The starting design is a nanobody of 118 residues that sits against a mostly helical patch of the flagellar motor switch protein FliG. All structures here are computed, and the effect of each mutation is deduced from the predicted interface rather than measured.

Target sequence: MAEIFNNFDRQTESRFVAALEERNRESAERIRALMFVFEDLNKLDPGGVQTLLRAVEKDQLALALKGSSDALRDMFMSNMSERAAKIMRDDMDSMGPVRLKDVDTAQMAMVQVAKDLAAKGEIMLAGQGGDDELIY

Starting nanobody: EVQLVESGGGLVQPGGSLRLSCAASDYTFSRYDMGWYRQAPGKGREFVAAISSSGNTDYADSVKGRFTISRDNSKNTVYLQMNSLRAEDTAVYYCAASKWLLEPPDYWGQGTQVTVSS

Numbering is sequential along each chain. In the binder's CDR3, W100, L101 and L102 lie against a largely nonpolar surface that includes target L53, L61, A84, I87 and M88. CDR2 hydrogen bonds to target K86, D91 and S94, and salt bridges reach target R54, E57, K58 and R83. Each design is compared with the parent, meaning the best design so far.

The first design makes N56→D in CDR2, where the asparagine rests on target D90 and hydrogen bonds to target D91 and S94. The mutation is predicted to impair binding. No reliable pose emerges, but aspartate probably suffers from losing the amide donor and bringing negative charge beside two acidic residues.

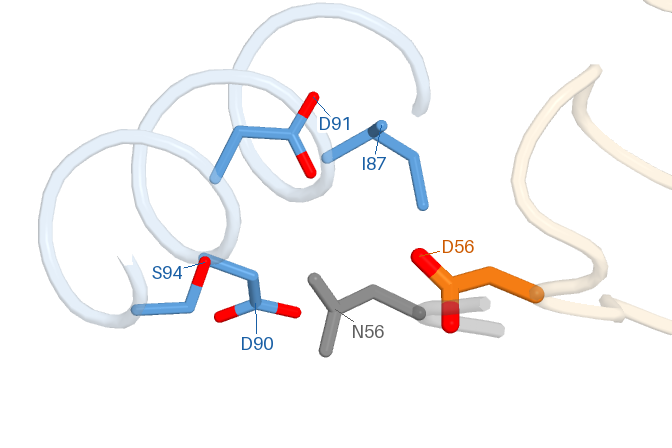
N56→D with target I87, D90, D91 and S94, showing the old side chain in gray, the new one in orange and target residues in blue. Dashes in these pictures mark polar contacts in a single prediction; only those that persist from model to model count as bonds in the text.

In CDR3, K99→H replaces a lysine that forms a salt bridge with target E57. The change is predicted to be tolerated, though without gain, so the parent stays. Histidine only grazes target R54 and K58, suggesting that the bridge contributes little.

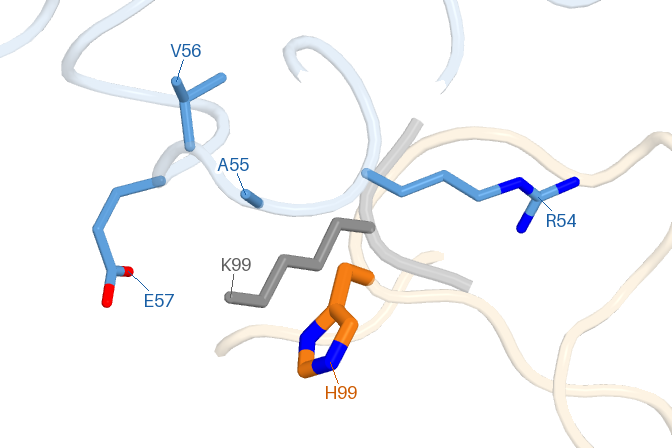
K99→H with target R54, A55, V56 and E57.

P104→Q alters a CDR3 proline whose backbone hydrogen bonds to target R54. It is computed to be neutral and is not kept. Glutamine scarcely reaches that arginine, while binder D58 picks up contact with target I87; these small shifts may offset each other.

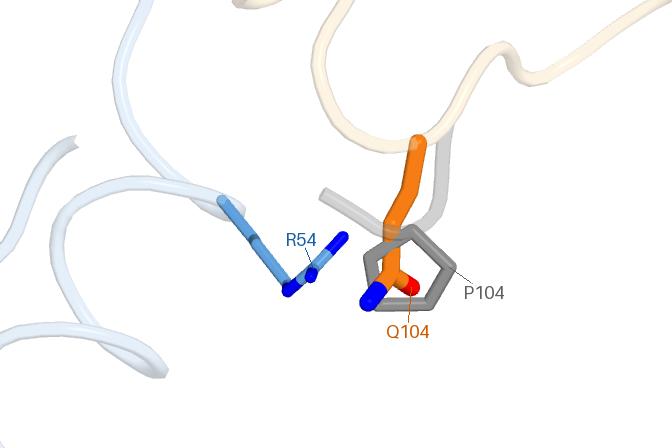
P104→Q with target R54.

Further along CDR3, D106→S removes an aspartate that makes a salt bridge with target R54. This is predicted to improve binding, and the design becomes the parent. Serine has no steady target contact, and binder P104 loses its backbone bond to the same arginine. However, binder L101 gains packing against target K58 and M88, and binder D58 against target I87. Releasing the loop from the arginine may let it settle better onto the nonpolar surface.

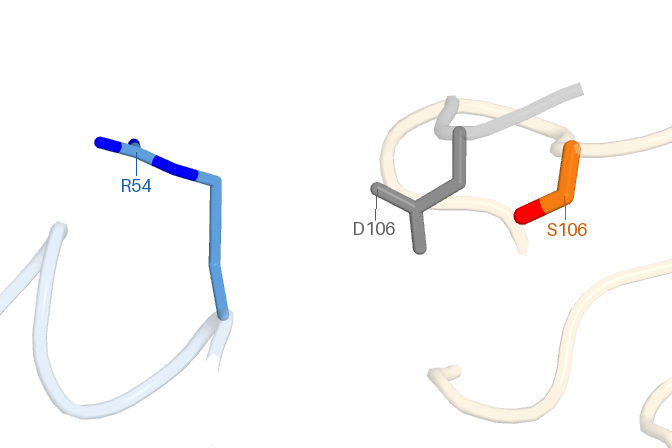
D106→S with target R54.

With S106 in place, N56→T changes the CDR2 asparagine that contacts target D90, D91 and S94. The result is computed to be strongly unfavorable. The binder cannot be placed with confidence. Threonine is uncharged, so repulsion cannot be the whole story at this position; its short, branched side chain probably cannot reproduce the amide's hydrogen bonds.

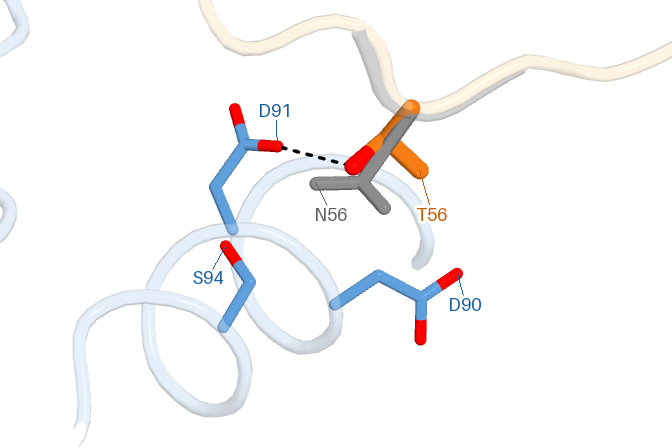
N56→T beside target D90, D91 and S94.

L101→V shortens the CDR3 leucine that now lies against target K58, A84, I87 and M88. Predicted binding is impaired. Valine retains only target A84 and I87, and binder E103 loses its contact with that alanine. The smaller side chain seems unable to span the patch.

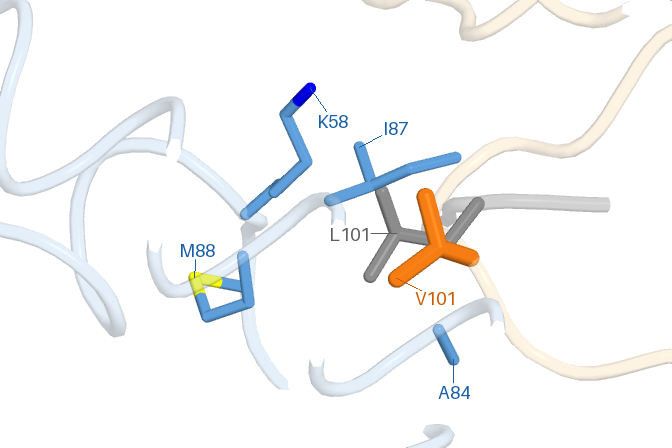
L101→V among target K58, A84, I87 and M88.

In CDR2, S53→Y puts an aromatic ring in place of a serine that hydrogen bonds to target K58. It is predicted to be very damaging. Tyrosine packs against target K58 and D59 without the hydrogen bond. Some contacts appear elsewhere, but binder L101 leaves target K58, and binder E103 leaves target S81 and A84. Making room for the ring probably shifts the binder enough to disturb CDR3.

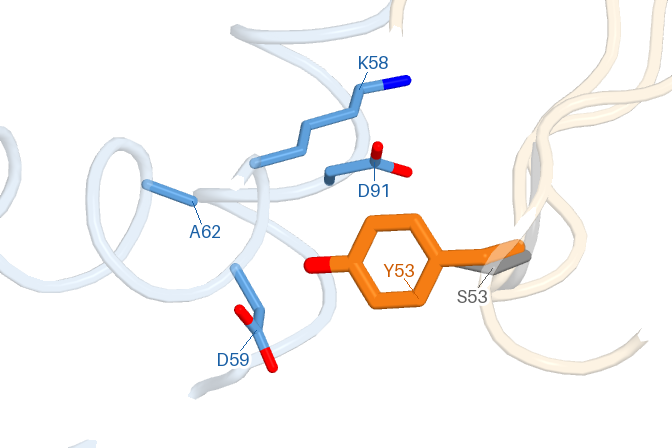
S53→Y with target K58, D59, A62 and D91.

At the neighboring binder position, S54→H replaces a serine that only brushes target D91. The mutation is computed to be favorable and joins S106 in the parent. Histidine hydrogen bonds to target D59 and lies against target D91, apparently turning an underused position into a link between two helices.

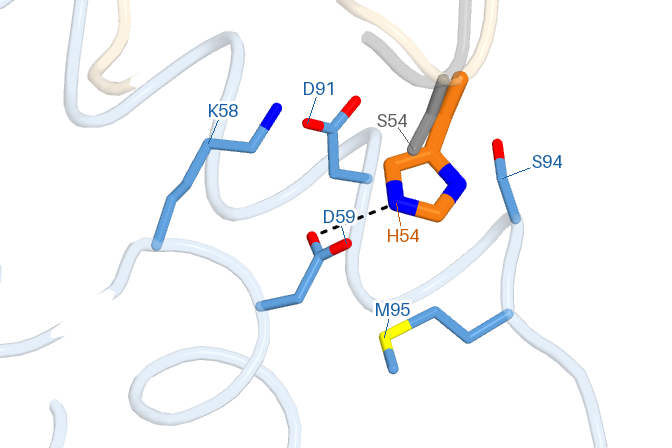
S54→H with target K58, D59, D91, S94 and M95.

H54→N then exchanges that histidine, with its contacts to target D59 and D91, for an amide. This is predicted to impair binding greatly, so histidine stays. Asparagine touches and hydrogen bonds to target D91 but no longer engages target D59, which points to the latter contact as the valuable one.

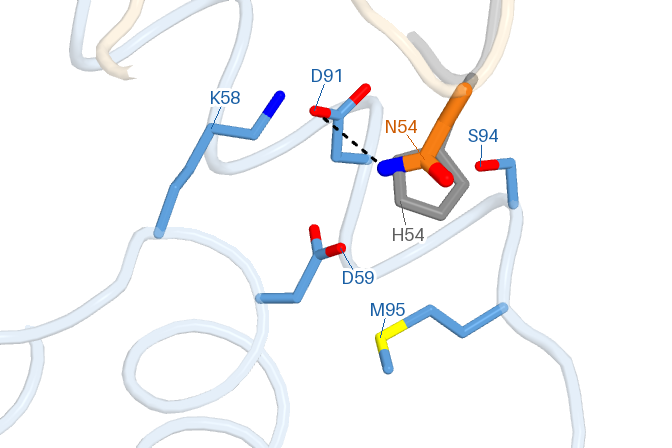
H54→N with target K58, D59, D91, S94 and M95.

S52→Y enlarges a CDR2 serine that hydrogen bonds to target D91. The computed effect is highly unfavorable. With no dependable pose, the contacts cannot explain it, though a ring may simply not fit where a small hydroxyl meets the helix.

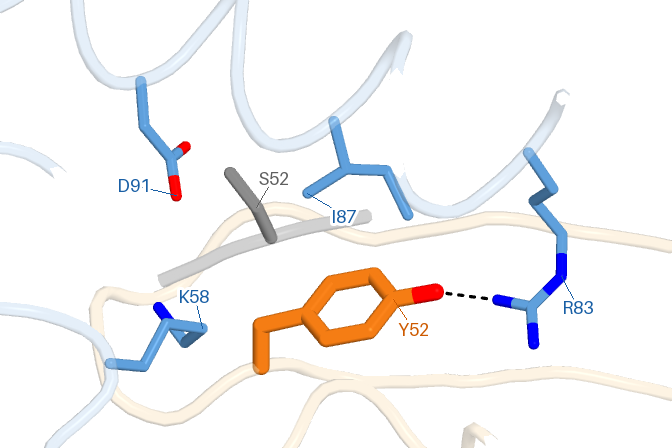
S52→Y near target K58, R83, I87 and D91.

Back in CDR3, K99→S trims a lysine that, in the current parent, makes only glancing contact with target K58. The design is computed to be unfavorable. Serine makes the same faint contact, but binder W100 loses its hydrogen bond to the backbone of target V56. Since histidine is tolerated in an earlier parent, a larger side chain here may matter mainly for positioning the neighboring tryptophan.

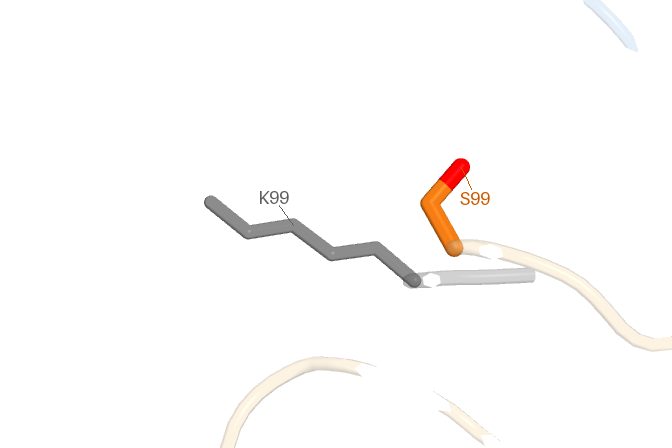
K99→S, with no target residue close enough to draw.

E103→Y replaces a CDR3 glutamate that hydrogen bonds to target S81 and forms a salt bridge with target R83. It is predicted to be damaging. Tyrosine instead bonds to the backbone of target L53 and R54 and rests on that arginine. Despite other new contacts, binder W100 loses its bond to target V56, and binder L101 comes away from target K58 and A84. The loop appears to be drawn into a poorer arrangement.

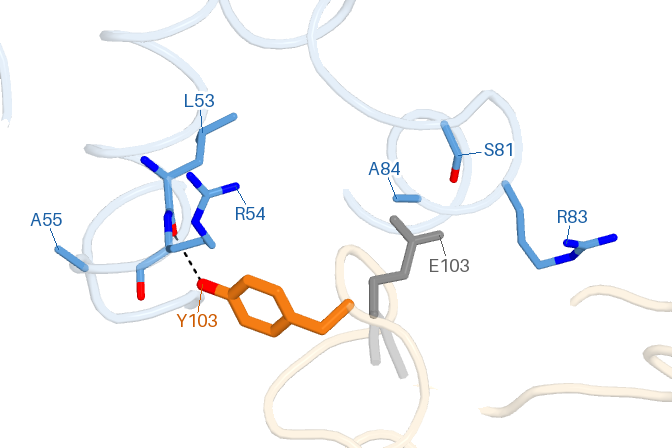
E103→Y with target L53, R54, S81, R83 and A84.

N56→K brings a positive charge to the CDR2 position that hydrogen bonds to target D91, S94 and the backbone of D90. Binding is predicted to be severely impaired. The pose is too uncertain to read. Although lysine complements the local charge, it probably cannot match the compact geometry of the amide, a shortcoming it shares with threonine.

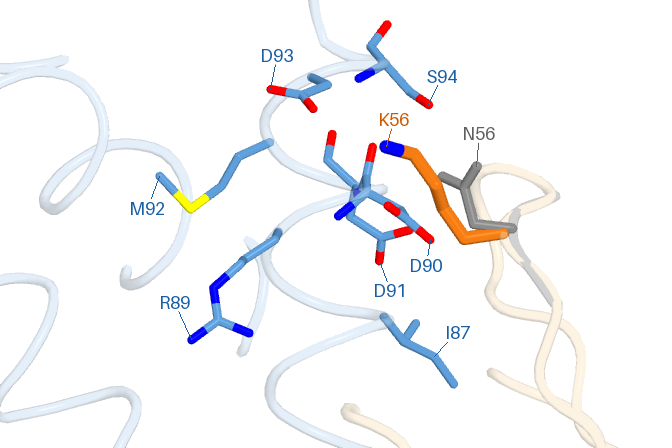
N56→K laid onto the parent's pose, with target residues including D90, D91, D93 and S94.

T57→I changes a CDR2 threonine whose backbone hydrogen bonds to target K86. Predicted binding is essentially unchanged, and the parent is retained. Isoleucine keeps the bond, and binder D58 gains a salt bridge with the same lysine. A contact made through the backbone plausibly depends little on the side chain.

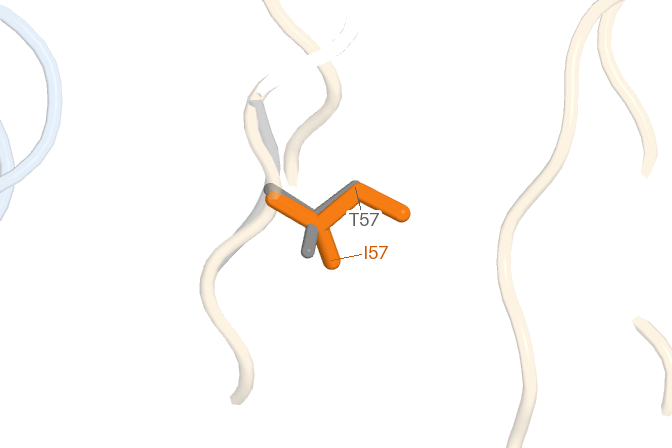
T57→I, with no target residue near enough to show.

L101→I swaps the CDR3 leucine for its isomer, at a position that touches target K58, A84, I87 and M88 and bonds through its backbone to target R83. The mutation is predicted to be highly damaging. Isoleucine packs against only target R83 and I87, while binder W100 and E103 lose their hydrogen bonds to target V56 and S81, respectively. Valine also branches next to the backbone, so shape seems to matter here beyond size or hydrophobicity.

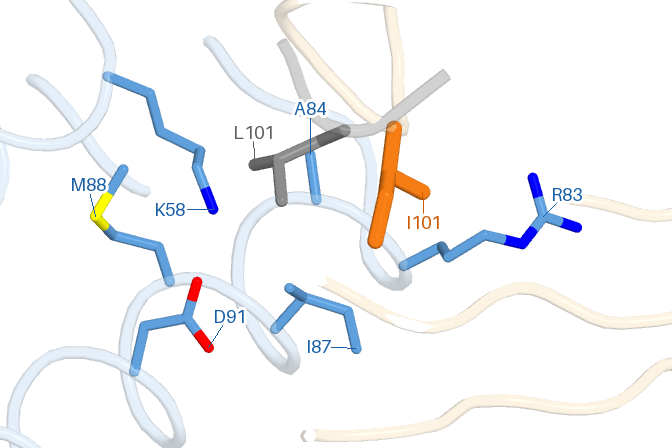
L101→I among target K58, R83, A84, I87 and M88.

The best design overall carries S54→H and D106→S. It is predicted to bind far better than the starting design, with moderate confidence in the modelled interface.

Final nanobody: EVQLVESGGGLVQPGGSLRLSCAASDYTFSRYDMGWYRQAPGKGREFVAAISSHGNTDYADSVKGRFTISRDNSKNTVYLQMNSLRAEDTAVYYCAASKWLLEPPSYWGQGTQVTVSS

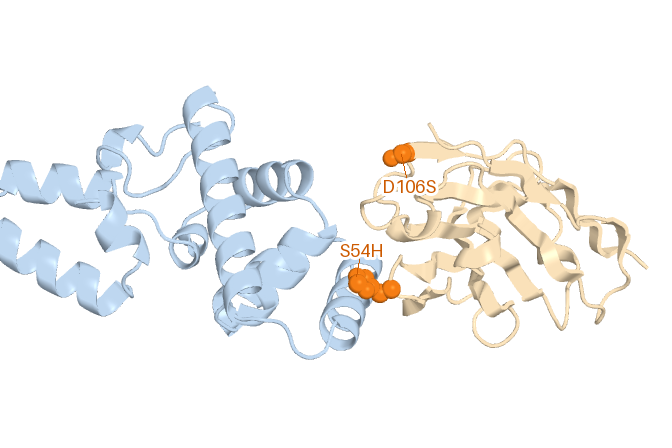
The final complex, with the target in pale blue, the binder in pale orange and the side chains from S54→H and D106→S as orange spheres.

Against this target, the predictions favor a nonpolar CDR3 core beside closely fitted polar contacts from CDR2. Binder W100, never itself mutated, lies against target L53, K58, L61 and M80 and bonds to the backbone of target V56. Binder position 101 does best as leucine, which spans target K58, A84, I87 and M88. Around that core, the predictions prefer glutamate at binder position 103, facing target S81 and R83, and something larger than serine at 99. In CDR2 they favor small serines at 52 and 53, a histidine at 54 that reaches target D59, and asparagine at 56 to meet target D90, D91 and S94.

The predictions argue against tyrosine at binder positions 52, 53 and 103, against beta-branched residues at 101, and against choosing residue 56 by charge alone. Binder positions 57 and 104 each tolerate the one mutation tried. The salt bridges to target E57 and R54 appear dispensable, and giving up the latter through serine at binder position 106 is computed to be advantageous.